# Editing a minibinder against a Sphingomonas DUF3617 protein

The target was a DUF3617 domain-containing protein from an unclassified Sphingomonas. Its binding site spanned several strands and their neighboring loops, mixing charged, polar and hydrophobic side chains.

Target sequence: MRHLVIIPLLLLAACSDDAPPVDKRAGEAKQLQAGAYEVQAKVISLTATDLGKPASSLKAGDVAVLKGCVAADGTPDHSLFIETGDVCSPTQSYSRSAILNIQLNCTRKGAAGSVNYSVDGQFTADAFTAKVTTGTSFTTPDDYLLMRELSGKRVGNCPAAGAAVAKG

The binder was an arginine-rich design of 82 residues, with two helices joined by a loop.

Starting sequence: RLLILIRLLRIHLRIYRRSQRLFRRIERRIIRRIQRRRRRNQRRNDHHRQFQILRQFQQIQQDHQRFMRRIMKLLIRLIRLW

All structures and binding effects described here, however plausible, were computed rather than measured.

At the start, helix 2 supplied most of the interface. Binder F51 rested against target Y94 and I99, while binder R55, K73 and R77 formed salt bridges with target aspartates. Each round edited the parent sequence, meaning the best design up to that point, and was compared with it.

## Round 1: H48R + L81R

The H48R + L81R form was predicted to grip the target about as tightly as the parent sequence. On helix 2, binder H48 had only grazed target A26, and neither L81 nor the new arginines held a lasting contact. The binder shifted, adding hydrogen bonds from its R38 to target S97 and from its R70 to the backbone of target T49, without evident benefit. Neither edit was kept.

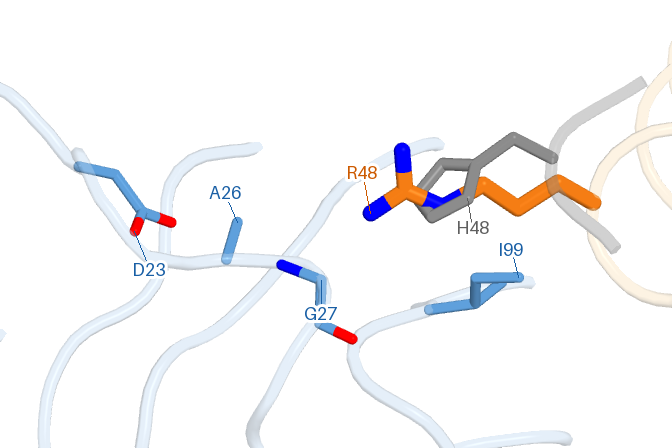
Binder edit H48R near target D23, A26, G27 and I99, with the old side chain gray, the new one orange and target residues blue. Only one of the repeated predictions is pictured each time, with dashes for its possible hydrogen bonds; the text follows the consensus of the predictions, so the two can differ.

## Round 2: I60A

Modeling suggested that, upon I60A, the binder roughly retained its affinity. Neither side chain at this helix 2 position engaged the target steadily, which probably explained why trimming it mattered little. The parent sequence stayed unchanged.

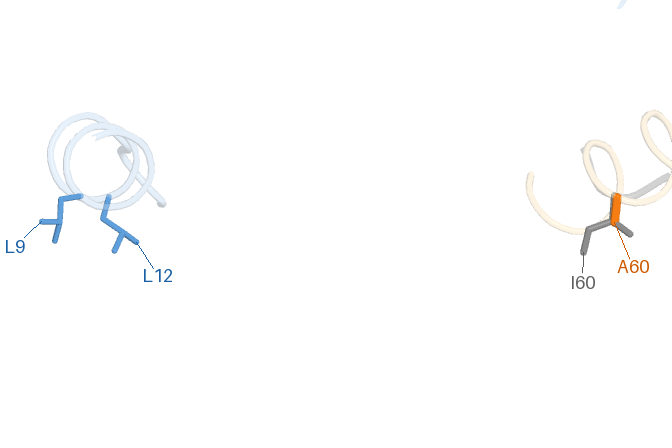
Binder edit I60A, shown with target L9 and L12.

## Round 3: R55H

With R55H, predicted affinity stayed about where it was. Histidine still lay against target D120 but lacked the arginine's salt bridge. The binder moved, and its Q58 gained packing and a hydrogen bond with target Q103. Either these compensated or the bridge had contributed little. The edit was dropped.

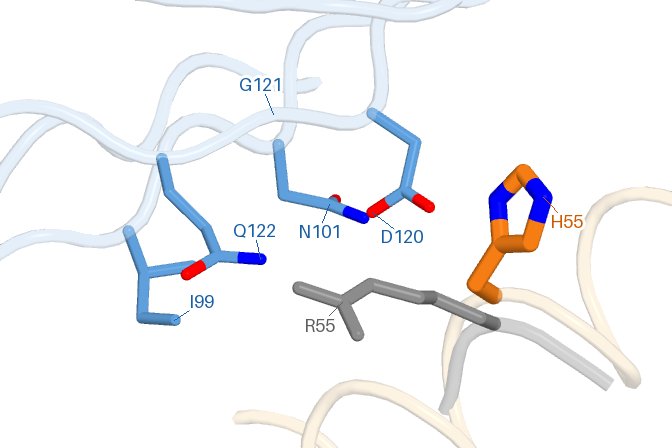
Binder edit R55H, shown with target I99, N101, D120 and Q122.

## Round 4: R80K

In this binder, R80K did not appreciably alter computed binding. The swap preserved a positive charge late in helix 2, and although the binder's placement changed, neither residue made a persistent target contact. R80 was retained.

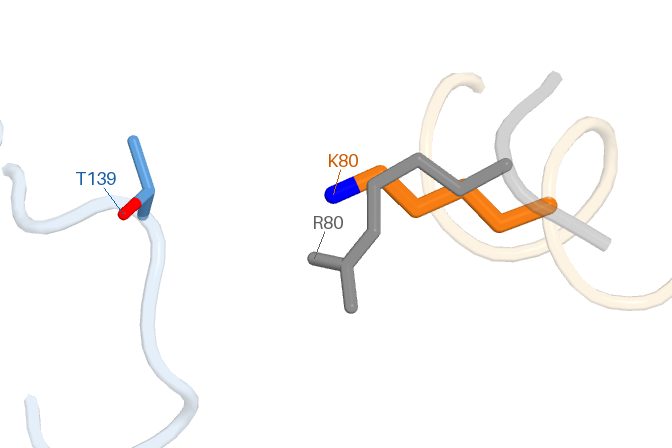
Binder edit R80K, shown with target T139.

## Round 5: F23L + R77I

F23L + R77I seemed to hurt predicted binding severely. The variant could not be placed reliably on the target, so its contacts were unknown. Isoleucine could not reproduce the salt bridge from binder R77 to target D50, a plausible cost. However, F23 on helix 1, though without a regular target partner, might have supported the binder's fold. Both edits were discarded.

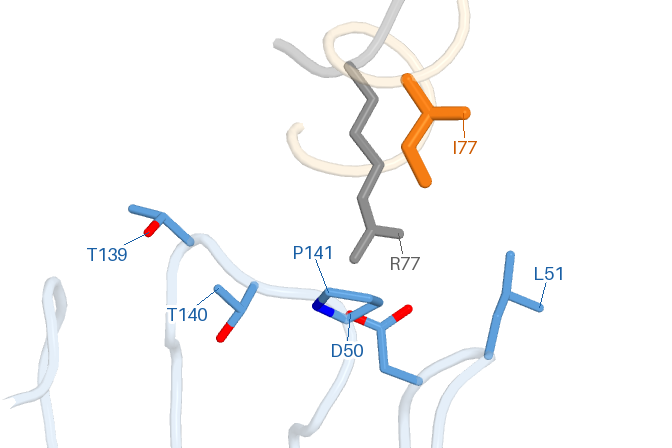
Binder edit R77I, shown with target D50, L51 and P141.

## Round 6: R44H + R55M + I60N

The R44H + R55M + I60N variant looked like a far worse binder than the parent sequence in the modeling. No dependable bound arrangement emerged. In the parent's helix 2, R44 had sat near the similarly charged target R25, R55 had paired with target D120, and I60 had lacked a stable target contact. The loss could not be assigned to any one edit, and none was kept.

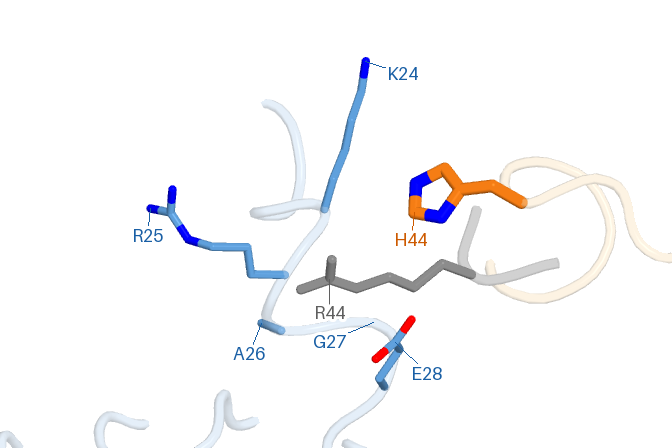
Binder edit R44H, shown with target K24, R25 and E28.

## Round 7: H48N + R55Q

The H48N + R55Q form was predicted to grip the target less tightly. Its position on the target was uncertain. Glutamine lacked the charge for a salt bridge to target D120, yet losing that bridge had been tolerated with R55H. Replacing binder H48, despite its faint contact with target A26, or combining the edits might therefore have mattered. The parent sequence stood.

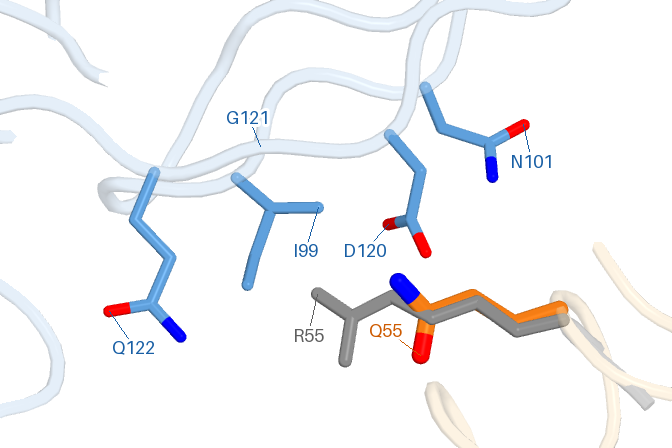
Binder edit R55Q, overlaid on the parent's pose, with target I99, N101 and D120.

## Round 8: R37A + R38D

Modeling suggested that, upon R37A + R38D, the binder gained affinity. On helix 1, binder R38 had placed a positive charge close to target R96. Aspartate turned that likely repulsion into a salt bridge and hydrogen-bonded to target Y94 and S97. The binder also repositioned, bringing its I34 and Q35 against target Y94, although its R44 approached the positive target K30.

Binder position 37 had no consistent contact before or after. The charge reversal was thus the likelier cause, though it was not tested alone. Both edits entered the parent sequence.

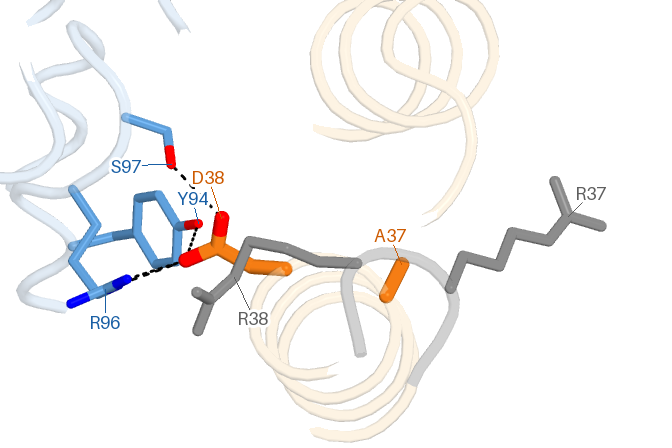
Binder edits R37A + R38D, shown with target Y94, R96 and S97.

## Round 9: L54A + F67L

With L54A + F67L, predicted affinity fell sharply. The variant found no convincing placement. On helix 2, binder L54 had only brushed target N101 and F67 had made no sustained contact, so the interface contacts did not explain the loss. Neither edit was carried forward.

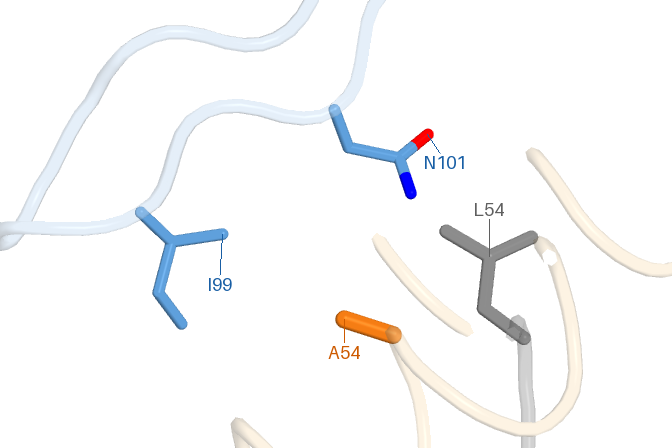
Binder edit L54A, overlaid on the parent's pose, with target I99 and N101.

## Round 10: R77K

In this binder, R77K reduced computed binding. Arginine had formed a salt bridge with target D50 and leaned against target L51. In the shifted complex, lysine lost the bridge and only skimmed L51. Positive charge alone was apparently insufficient, perhaps because arginine reaches farther and its flat guanidinium group pairs well with a carboxylate. R77 stayed.

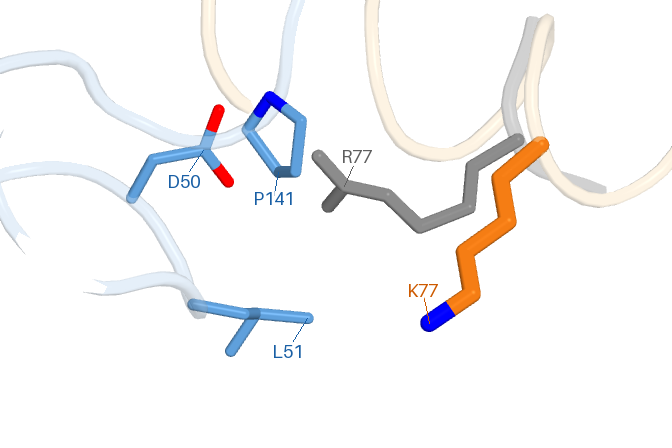
Binder edit R77K, shown with target D50, L51 and P141.

## Round 11: R18Q + M68W + R69Y

R18Q + M68W + R69Y seemed to hurt predicted binding. Binder positions 18, on helix 1, and 68, on helix 2, had no regular target partners in either form. Binder R69 had packed against and hydrogen-bonded to target S137. Tyrosine kept the packing and bonded to the backbone of target S137 and F138, while a shift let binder R70 bond to the backbone of target T49. These contacts offered no clear reason for the decline. All three edits were dropped.

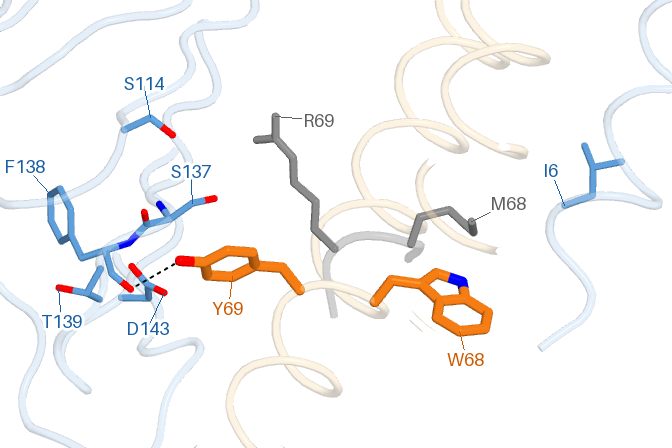
Binder edits M68W + R69Y, shown with target S114, S137, F138 and T139.

## Round 12: H47Y

The H47Y variant looked like a better binder than the parent sequence in the modeling. Early in helix 2, histidine had hydrogen-bonded to target Y94. Tyrosine preserved that bond and, as the binder adjusted, settled against target R25, Y94, S97 and I99. Its larger ring probably filled this partly polar, partly hydrophobic patch more fully. H47Y joined the parent sequence.

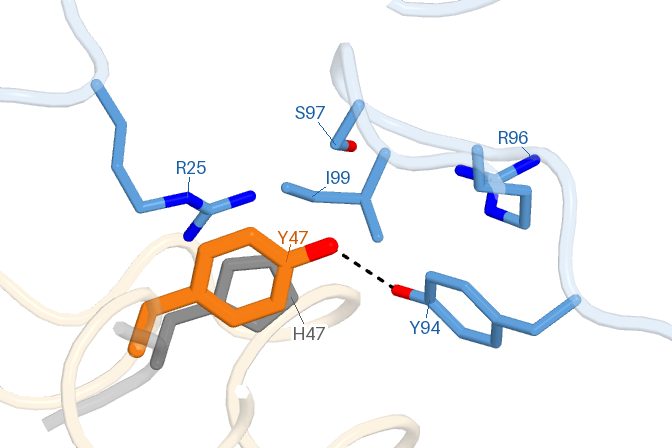
Binder edit H47Y, shown with target R25, Y94, S97 and I99.

## Round 13: R55Q + Q62K

The R55Q + Q62K form was predicted to grip the target about as tightly as the parent sequence. Binder Q55 stayed against target D120 without a salt bridge. Farther along helix 2, lysine gave up Q62's hydrogen bonds to target Q103 and S118, keeping only slight contact with Q103. These polar bonds appeared dispensable here, but the edits were not adopted.

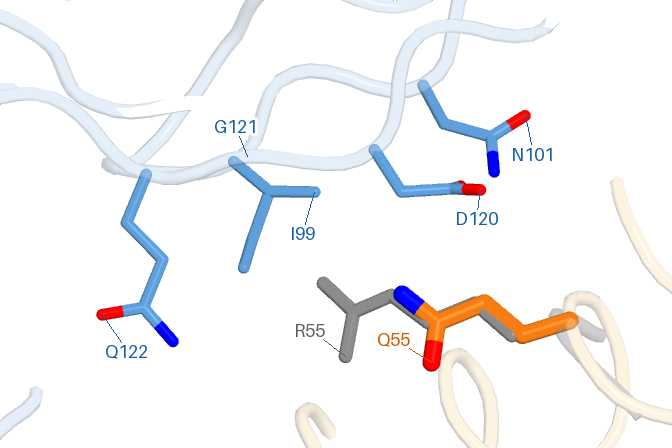
Binder edit R55Q, shown with target I99, N101, D120 and Q122.

## Round 14: R39E + N41G + Q42D

Modeling suggested that, upon R39E + N41G + Q42D, the binder gained affinity. On helix 1, E39 lightly touched target R96, whereas R39 had had no steady partner. In the binder's loop, the hydrogen bond to target R25 passed from N41 to the backbone of D42, and G41 only grazed target D23 and R25. Target Y94 lost its hydrogen bond with binder D38 and its packing with binder Y47.

Added negative charge probably suited the nearby target arginines, and glycine may have eased the turn, but the contributions were not separated. All three edits entered the parent sequence.

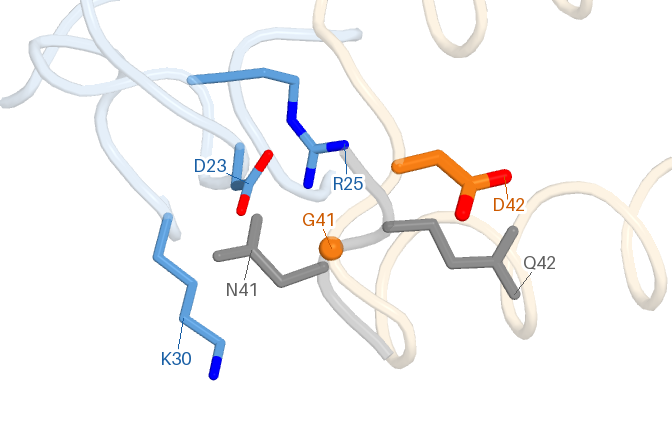
Binder edits N41G + Q42D, shown with target D23, R25 and K30.

## Round 15: Q35I + R55Q

With Q35I + R55Q, predicted affinity stayed about level. On helix 1, binder Q35 had rested on target R96, while isoleucine rested on target Y94, possibly an even trade. Binder Q55 again kept contact with target D120 without the salt bridge. The parent sequence was retained.

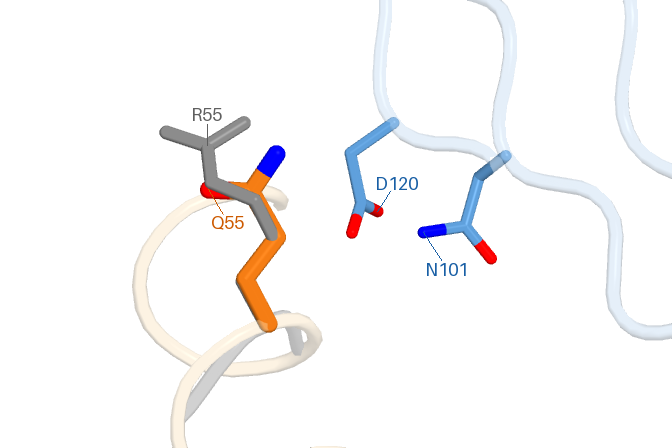
Binder edit R55Q, shown with target N101 and D120.

## Round 16: I34V + Y47M + F51R

In this binder, I34V + Y47M + F51R greatly reduced computed binding. Valine still met target Y94, but methionine lost the tyrosine's contacts with target R25, Y94 and S97, and scarcely reached target I99. Binder F51 had covered target Y94, I99 and N101. Of these, arginine kept only I99, adding a salt bridge to target D120 and hydrogen bonds to target Q122 and the G121 backbone.

The binder shifted, its D42 and R44 lost their hold on target R25, and its R44 lost a salt bridge to target E28. The new polar bonds apparently could not replace the aromatic packing, although no edit was isolated. All three were rejected.

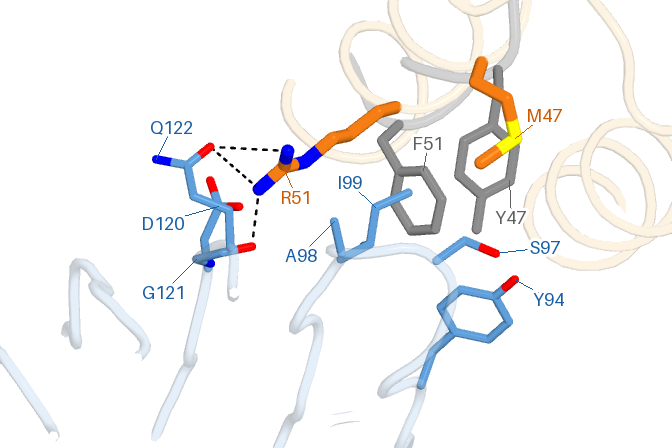
Binder edits Y47M + F51R, shown with target Y94, S97, I99, D120 and Q122.

## The final design

The best design came from round 14 and carried R37A + R38D + R39E + N41G + Q42D + H47Y. It was predicted to bind far better than the starting design, with a confidently modeled interface.

Final sequence: RLLILIRLLRIHLRIYRRSQRLFRRIERRIIRRIQRADERGDRRNDYHRQFQILRQFQQIQQDHQRFMRRIMKLLIRLIRLW

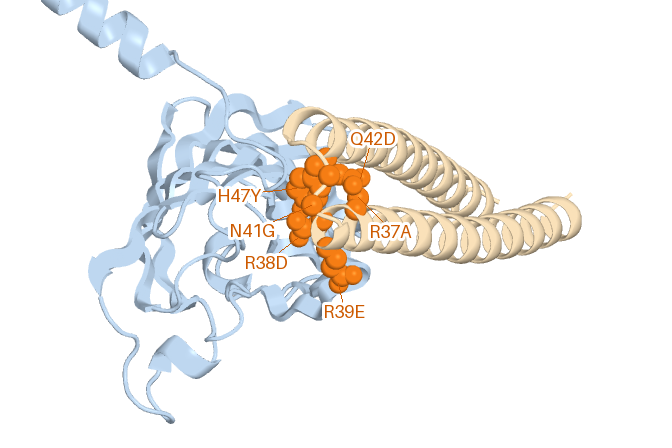
The whole final complex, with the target pale blue, the binder pale orange and side chains that differ from the start as orange spheres.

## What this target wants from a binder

The predictions favored matching charge locally. Near target R25 and R96, they preferred an acidic stretch of binder, with D38 bridging both arginines and E39, G41 and D42 alongside, though these residues were only tested in groups. At the acidic end of the site, binder K73 paired with target D50 and D143 but was never varied, while binder position 77 did better with arginine than lysine.

Around target Y94 and I99, the favored designs carried aromatic side chains: tyrosine at binder position 47, supported by a single edit, and phenylalanine at 51. Binder positions 55 and 62 were more tolerant than their polar bonds suggested, at least in some backgrounds.

The predictions argued against placing arginine opposite target R96 or replacing binder R77. Combinations that removed both binder Y47 and F51, or trimmed L54 and F67, also fared very poorly, so even residues with little target contact were not always safe to change.